Mutating a minibinder against a Brassica dioxygenase

The target is an Fe2OG dioxygenase domain-containing protein from Brassica.

Target sequence: MDSCFDVAGSMMEFSKHMKALGELLFELLSEALGQNSSHLKDIDCAKSQVMFCQYYPPCPQPDLTLGLSKHTDFSYLTVLLQDNIGGLQVLHDQTWIDVPPVPRALVANMGDLLQLITNDKFISAEHRVVWIFCTAYFSTMFLQHIHEG

Starting binder sequence: QPRDRLKVLPFYQPARDDDDRLRLPLVPDDDPQVTLIIPAPAAGGGGPRLRIFQFTFPNPDAKPEGELDLAQFLDFIERNPDARRQMRDALRSA

The predicted pose of the binder on its target:
Amino acid sequence: MDSCFDVAGSMMEFSKHMKALGELLFELLSEALGQNSSHLKDIDCAKSQVMFCQYYPPCPQPDLTLGLSKHTDFSYLTVLLQDNIGGLQVLHDQTWIDVPPVPRALVANMGDLLQLITNDKFISAEHRVVWIFCTAYFSTMFLQHIHEG
Amino acid sequence: QPRDRLKVLPFYQPARDDDDRLRLPLVPDDDPQVTLIIPAPAAGGGGPRLRIFQFTFPNPDAKPEGELDLAQFLDFIERNPDARRQMRDALRSA
């Protein structure tokens, strides 16, 4: 899809708002753990952000092809916006649950690092992308900060 | 005055479709400006768990249908401590 090729200015603005959303979520998660609002940010959970645009072109045999195999995110938090086509699934109790592409919907996946530092209070869910049609994802991942040096 | 500025929906048991997968049903007819979906796998069994927040703003101006307005959402939460608190409490109970 050509939405990924020609939106650098829009992507910078979207990235700023996605970062602000991630920071809000870290504040709320900190408070949900019984800590002050800055707790997760103070240990640098929101310090490194990487933005991805993933595009899955049309497939003639979509039921024979998996767009992205099952995995968990090695992140603190991943926030994604999917297009109107869908294909995202989350694993629960050995059953794949479709996450439909509700208009104006974001999916916030808690990552493996968040599960680890919260001692499993927040669980990282396995997820995958099944191939349906042409689909695109814009996602932001909050990753462990690695000091340059 | 808006009736539903923030809804925290109960955990859904998605309906099974014909290809043997569970599907999340469509959200209610409120036409929210932002929906946030957080997968929350249950540790001890029970059905599939998706925590869903829906936000309807007093200023529905001027976006094309389906376009996400993160800036308005963030401003709404900043200005509405009750909505922020409800969101935090729902995350605590997930």

All structures and binding outcomes here are computed predictions, with no experiment behind them.

1. Q: In the starting binder, our first template, Leu24 touches target Pro100, Asp29 has no steady partner, and Leu70 meets target Phe14, His17 and Met18. Would Leu24→Phe/Asp29→Pro/Leu70→Val hurt the predicted grip? A: No, it is predicted to improve it, and this variant becomes the template. Phe24 reaches target Val90, Ile97 and Val99 and pairs backbones with Asp98. Pro29 finds target Val102, while Val70 trades target Phe14 for Leu21. Added nonpolar contact probably helps.

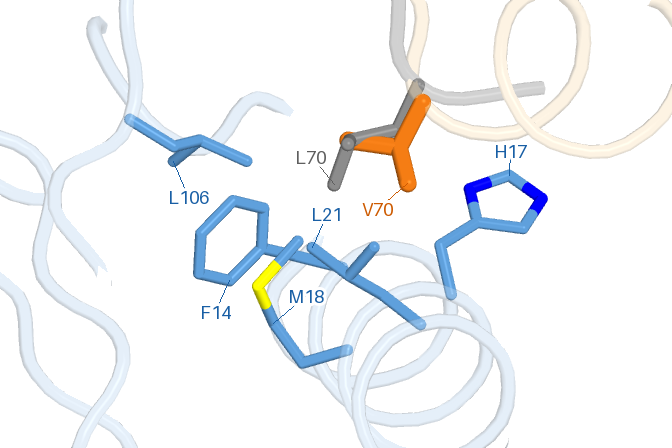
Leu70→Val beside target Phe14, His17, Met18 and Leu21, with the old side chain gray, the new one orange and target residues blue. Here and below, any dashes link polar atoms that lie close in one sampled model; the discussion ignores those that don't recur across predictions.

2. Q: Binder Val34 grazes target Arg104, Pro41 covers target Ile123 and Ala125, and Val70 and Leu74 share target Leu21. Is Val34→Gln/Pro41→Arg/Val70→Ile/Leu74→Val predicted to be affinity-enhancing, affinity-reducing or neutral? A: Strongly affinity-reducing in the model. The binder docks differently, with Gln34 and Arg41 unengaged, although Ile70 gains contacts. Charged arginine may suit the nonpolar patch at target Ile123 poorly.

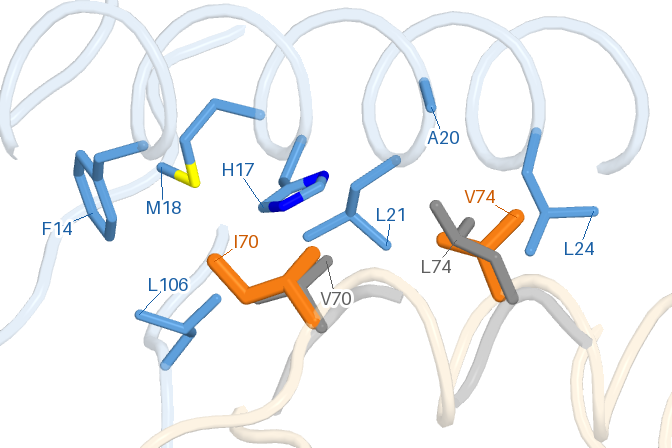
Val70→Ile/Leu74→Val with target Phe14, Leu21, Leu24 and Leu106.

3. Q: Binder Leu22 holds target Ile97 and Asp98, Glu67 brushes target Arg104, and Leu74 covers target Ala20, Leu21 and Leu24. What is Leu22→Ile/Glu67→Asp/Leu74→Gln likely to do to predicted binding? A: Likely diminish it. Ile22 loses the backbone hydrogen bond to target Asp98, and Asp67 is unengaged. Gln74 bonds to the backbone of target Ala20 but leaves Leu21, suggesting that an amide serves this greasy surface less well.

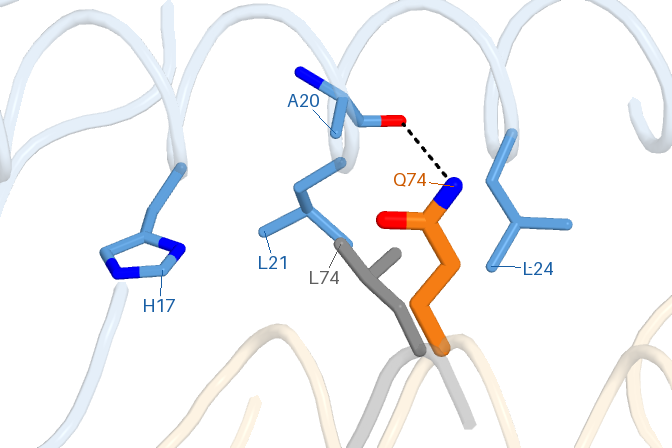
Leu74→Gln with target His17, Ala20, Leu21 and Leu24.

4. Q: Binder Arg23 touches target Asp98 and Pro100, Leu36 meets target Leu106, Ile38 skims target Ala108, and Leu74 sits by target Leu21. Does Arg23→Phe/Leu36→Trp/Ile38→Lys/Leu74→Gly impair modelled binding? A: Yes, severely. The binder cannot be placed reliably, so its contacts are unknown. Stripping away a leucine and putting lysine near nonpolar residues are plausible causes.

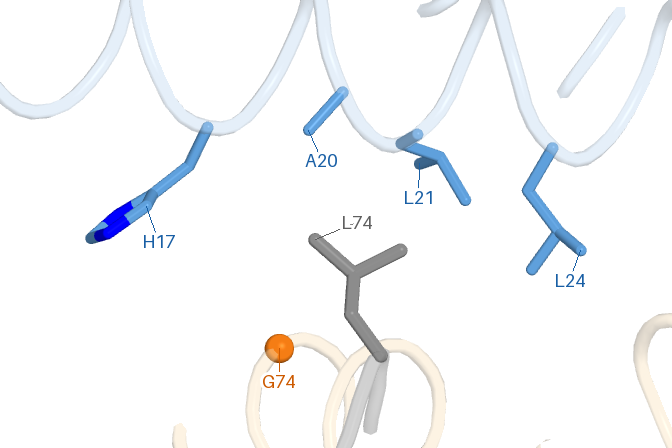
Leu74→Gly, laid onto the template's pose, with target Ala20, Leu21 and Leu24.

5. Q: Binder Arg23 rests on target Asp98 and Pro100, while Pro28 and Ile38 only graze the target, near Val102 and Ala108 respectively. Would Arg23→Glu/Pro28→Arg/Ile38→Asn hurt the predicted grip? A: Yes, binding is expected to weaken greatly. The binder sits differently, and none of the new residues keeps a steady partner. Repulsion between Glu23 and target Asp98 may contribute.

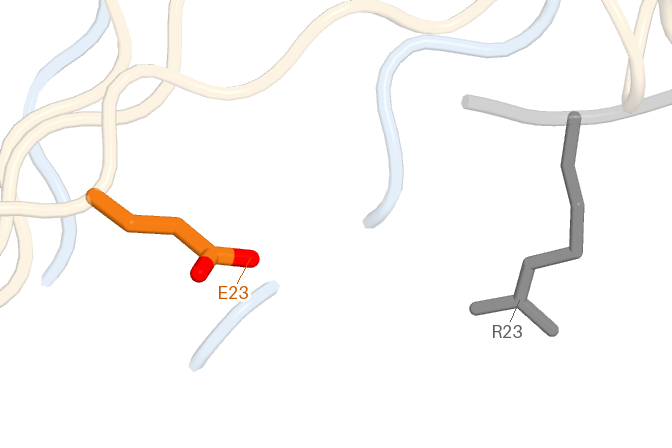
Arg23→Glu, with the template laid onto the new pose and no target residue close enough to draw.

6. Q: Binder Ala43 skims target Ile123, Leu50 touches target His92, Glu67 brushes target Arg104, and Arg84 forms salt bridges with target Glu27 and Glu31. How would you classify the predicted effect of Ala43→Leu/Leu50→Glu/Glu67→Phe/Arg84→Lys? A: Strongly affinity-reducing. The binder shifts: Phe67 finds a patch around target Phe14, Glu50 moves to target Ile97, and Lys84 bridges only to target Glu27. Lost backbone pairing between binder Leu22 and target Asp98 may be part of the cost.

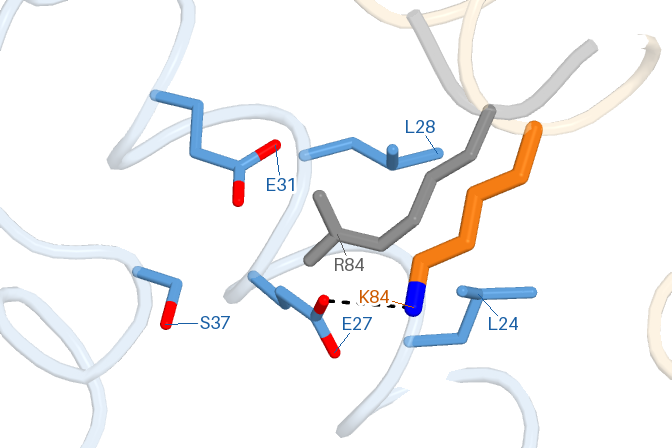
Arg84→Lys with target Leu24, Glu27, Leu28 and Glu31.

7. Q: Binder Pro28 grazes target Val102, while Thr35 and Ile37 pair with the target backbone at Arg104, Leu106 and Ala108. What is Pro28→Trp/Thr35→Met/Ile37→Trp likely to do to modelled binding? A: Likely diminish it. Both tryptophans touch target Val102, and Trp37 adds target Val99 and Pro100, but Met35 loses the bond to target Arg104. The original β-branched residues, natural strand formers, may support the pairing better.

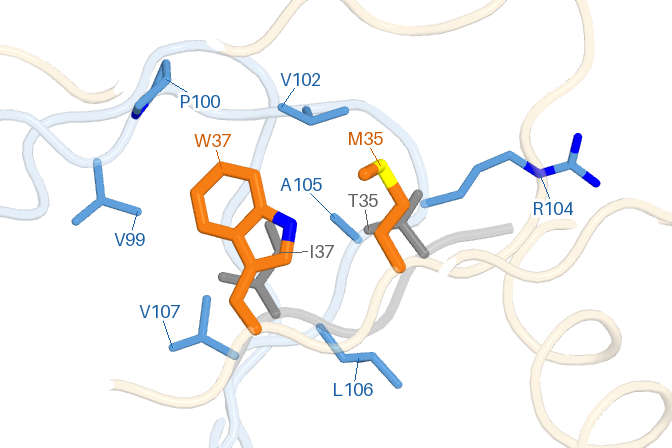
Ile37→Trp/Thr35→Met with target Val99, Val102, Arg104 and Val107.

8. Q: Binder Leu22 and Arg23 lie along target Ile97, Asp98 and Pro100, and Arg84 bridges target Glu27 and Glu31. Does Leu22→Phe/Arg23→Gln/Arg84→Ala impair predicted binding? A: Yes, by a wide margin. All three positions largely disengage, and binder Phe24 also loses its backbone bond to target Asp98. Loosening two separate patches at once probably explains the drop.

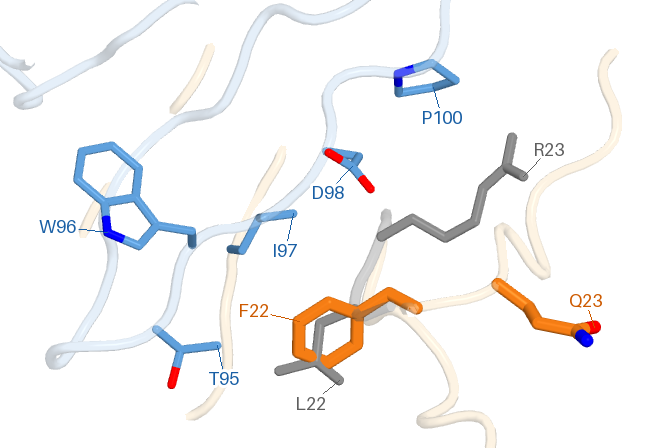
Leu22→Phe/Arg23→Gln with target Thr95, Ile97, Asp98 and Pro100.

9. Q: Binder Thr35 pairs with target Arg104 and Leu106, Pro39 touches target Val107, Ala40 skims target Met110, and Pro41 covers target Ile123 and Ala125. Would Thr35→Val/Pro39→Val/Ala40→Phe/Pro41→Ala hurt the predicted grip? A: No, it is expected to improve it, and this variant becomes the template. Val35 keeps threonine's contacts. Val39 makes backbone hydrogen bonds with target Ala108 and Met110, Ala41 does so with target Ile123, and Phe40 rests on target Met110 and Phe122. Proline lacks a backbone NH, so replacing it plausibly extends the strand pairing, though no mutation is tested alone.

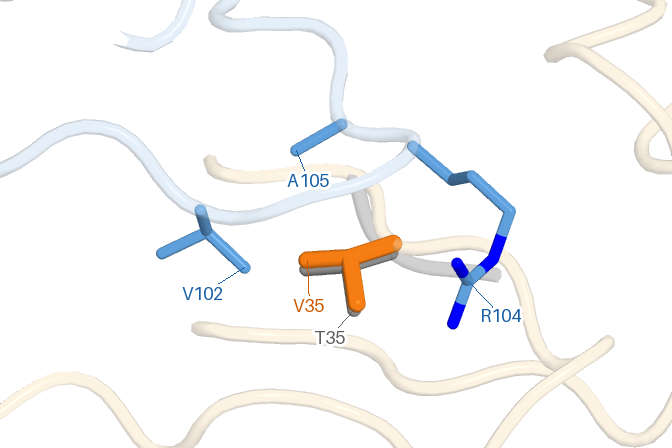
Thr35→Val with target Val102, Arg104 and Ala105.

10. Q: Binder Val27, Ala43 and Arg49 graze target Val102, Ile123 and His92 respectively, and Leu50 covers target Val90 and His92. Is Val27→Ala/Ala43→Tyr/Arg49→Gln/Leu50→Asn predicted to enhance affinity, reduce it or be neutral? A: To reduce it sharply. Tyr43 settles on target Ile123, but Asn50 exchanges its packing for a hydrogen bond to the backbone of target Leu91. That exchange may be costly, as may binder Asp31's lost salt bridge to target Arg104.

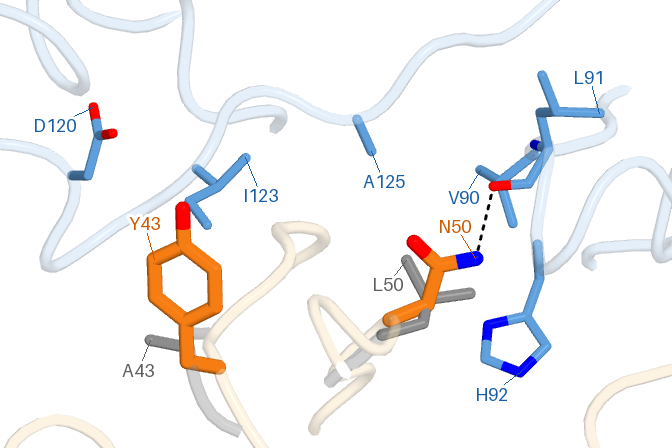
Leu50→Asn/Ala43→Tyr with target Val90, Leu91, His92 and Ile123.

11. Q: Binder Ile37 touches target Val102 and Val107, Arg49 brushes target His92, and Leu50 covers target Val90 and His92. What is Ile37→Tyr/Arg49→Gln/Leu50→Met likely to do to predicted binding? A: Likely diminish it greatly. The mutated positions keep their partners, yet binder Pro29 and Val35 leave target Val102, and binder Asp31 loses its bridge to target Arg104. The larger tyrosine may crowd those neighbours.

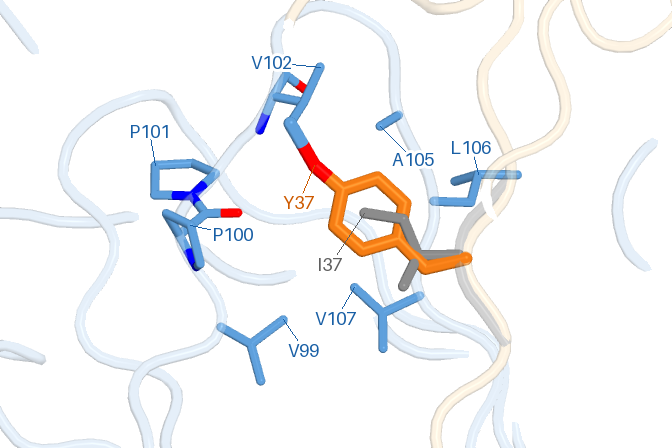
Ile37→Tyr with target Val102, Ala105, Leu106 and Val107.

12. Q: Binder Leu22 holds target Ile97 and Asp98, Leu36 meets target Leu106, and Arg92 bonds to the backbone of target Glu31. Does Leu22→Asp/Leu36→Pro/Arg92→Glu impair modelled binding? A: Yes, heavily. Asp22 disengages, Glu92 loses its hydrogen bond, and the binder shifts so that its Ile38 pairs with target Leu106 and Ala108. Proline probably upsets the strand's register, while both new acids are placed near target acids.

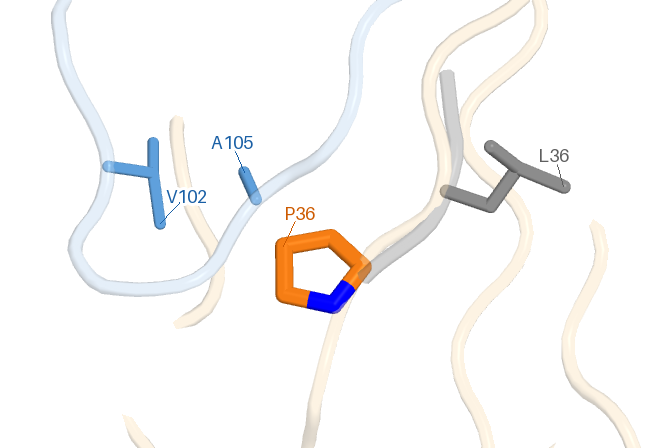
Leu36→Pro with target Val102 and Ala105, the template laid onto the new pose.

13. Q: Binder Val34 and Leu68 touch target Arg104, Leu68 also meets target Leu106, and Arg84 bridges target Glu27 and Glu31. Would Val34→Ser/Leu68→Val/Arg84→Tyr hurt the predicted grip? A: No, binding is expected to hold about steady, and the template stays. Ser34 and Val68 keep their partners. Tyr84 lies on target Leu24 and Leu28 and hydrogen-bonds to Glu31, which may offset the missing salt bridges.

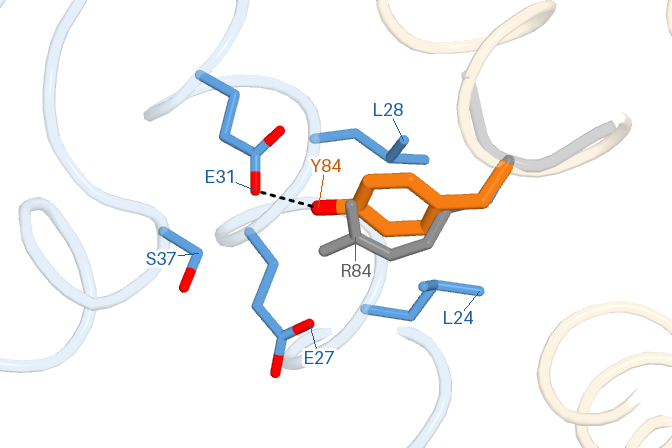
Arg84→Tyr with target Leu24, Glu27, Leu28 and Glu31.

14. Q: Binder Ile38 skims target Leu25, Ala108 and Met110, Ala41 pairs with target Ile123, and Leu50 covers target Val90 and His92. How would you classify the predicted effect of Ile38→Val/Ala41→Asn/Leu50→Phe? A: Strongly affinity-reducing. Asn41 keeps its pairing, but Val38 no longer reaches target Leu25, Phe50 leaves target His92, and binder Pro29 and Val70 shed contacts. These modest changes do not fully explain so large a drop.

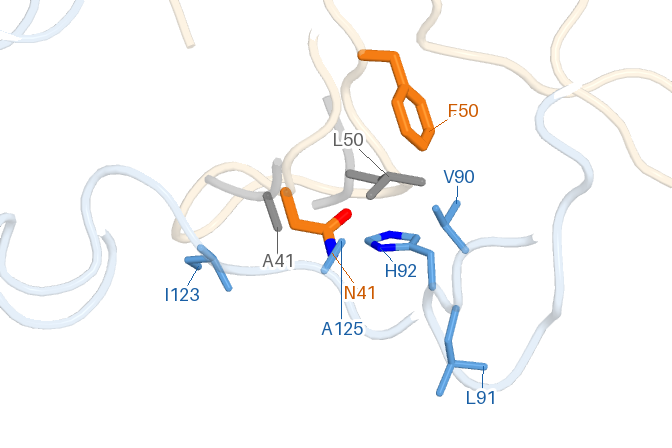
Ala41→Asn/Leu50→Phe with target Val90, His92, Ile123 and Ala125.

15. Q: Binder Pro29 rests on target Val102 and Pro103, Val70 nestles among target Phe14, Met18 and their neighbours, and Arg92 bonds to the backbone of target Glu31. What is Pro29→Gly/Val70→Leu/Arg92→Ser likely to do to modelled binding? A: Likely diminish it greatly. Gly29 disengages, Leu70 misses target Phe14, and Ser92 loses the hydrogen bond. Binder Asp31 and Val35 also lose their bonds to target Arg104, perhaps because glycine slackens the loop.

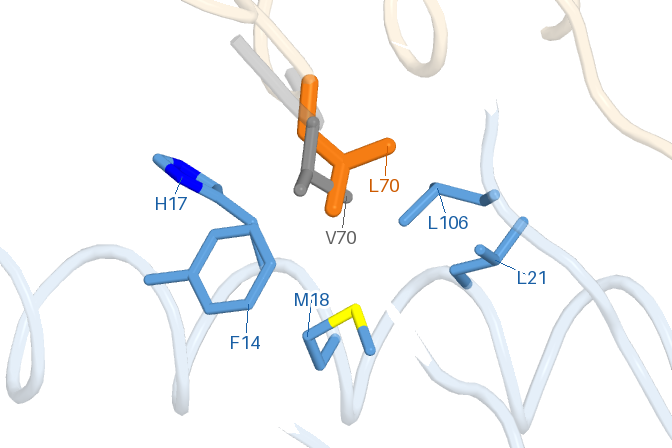
Val70→Leu with target Phe14, His17, Met18, Leu21 and Leu106.

16. Q: Binder Leu22 touches target Ile97, Asp31 bridges target Arg104, Val39 pairs with target Ala108 and Met110, and Arg84 bridges target Glu27 and Glu31. Does Leu22→Trp/Asp31→Gln/Val39→Ile/Arg84→Phe impair predicted binding? A: Yes, it does. Trp22, Ile39 and Phe84 all add packing, but Gln31 and Phe84 cannot form salt bridges, and binder Val70 leaves target Met18 and Leu106. The extra bulk apparently fails to repay those losses.

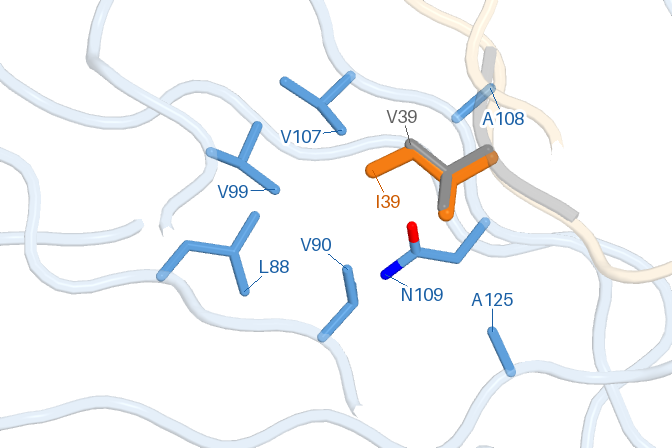
Val39→Ile with target Val90, Val99, Val107 and Ala108.

17. Q: Binder Leu36 and Leu68 share target Leu106, Ala41 pairs with target Ile123, and Arg84 bridges target Glu27 and Glu31. Would Leu36→Val/Ala41→Leu/Leu68→Val/Arg84→His hurt the predicted grip? A: Yes, binding is expected to weaken. Leu41 adds target Ala125, and His84 replaces the bridges with a hydrogen bond to target Glu31. Both valines and binder Phe73 draw back from target Leu106, which may matter, although Val68 keeps that contact in variant 13.

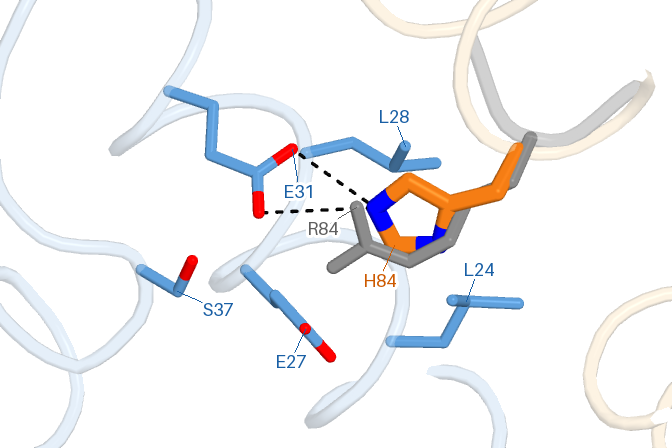
Arg84→His with target Glu27, Leu28 and Glu31.

18. Q: Binder Leu22 holds target Ile97 and Asp98, Leu26 meets target Pro100 and Val102, Leu50 covers target Val90 and His92, and Arg84 bridges target Glu27 and Glu31. Is Leu22→Phe/Leu26→Arg/Leu50→Tyr/Arg84→Lys predicted to be affinity-enhancing, affinity-reducing or neutral? A: Strongly affinity-reducing in the model. Tyr50 keeps its partners, but Arg26 disengages and Lys84 bridges only to target Glu27. Neither binder Phe22 nor Phe24 pairs with target Asp98, suggesting that this edge of the interface loosens.

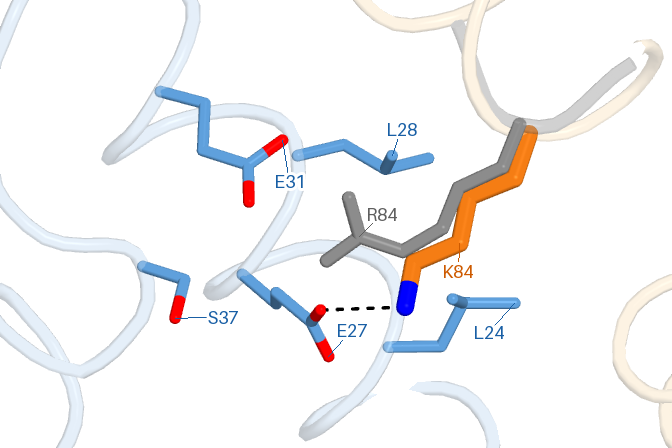
Arg84→Lys with target Leu24, Glu27, Leu28 and Glu31.

The best design is variant 9, which is predicted to bind far better than the start, with a confidently modelled interface. It carries Leu24→Phe/Asp29→Pro/Leu70→Val together with Thr35→Val/Pro39→Val/Ala40→Phe/Pro41→Ala.

Final binder sequence: QPRDRLKVLPFYQPARDDDDRLRFPLVPPDDPQVVLIIVFAAAGGGGPRLRIFQFTFPNPDAKPEGELDVAQFLDFIERNPDARRQMRDALRSA

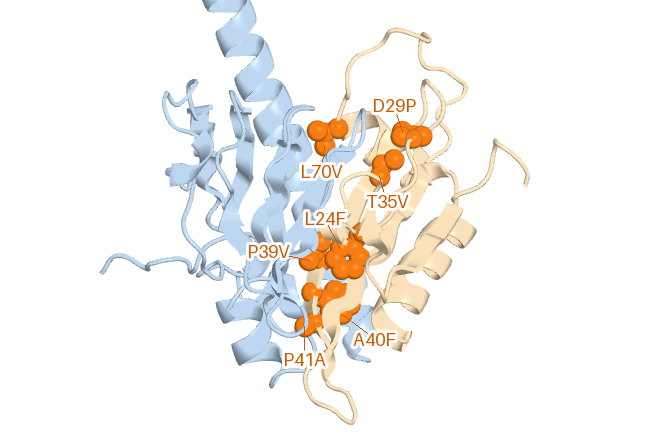
The whole final complex, target pale blue and binder pale orange, with side chains that differ from the start as orange spheres.

What does this target want from a binder? Every variant combines mutations, so preferences at single positions are inferences. The predictions favor a proline-free binder strand from Val35 to Ala41, pairing with the target backbone from Arg104 to Met110 and at Ile123. They favor β-branched residues at binder positions 35, 37, 38 and 39, leucine at 36 against target Leu106, and phenylalanine at 40 against target Met110 and Phe122.

Around that strand, they favor well-fitted nonpolar side chains: binder Leu22 and Phe24 on target Ile97, with their backbones paired to target Asp98; binder Leu26 and Pro29 on target Val102; binder Leu50 on target Val90 and His92; and binder Val70 and Leu74 on the target helix around Leu21. Complementary charges complete the interface, with binder Asp31 facing target Arg104 and binder Arg84, Arg88 and Arg92 along target Glu27 to Ala32, although tyrosine at 84 is tolerated in one combination.

The predictions disfavor variants that put polar residues or glycine in those nonpolar positions, place large aromatics at binder position 37, or give up backbone hydrogen bonds for extra side-chain contact.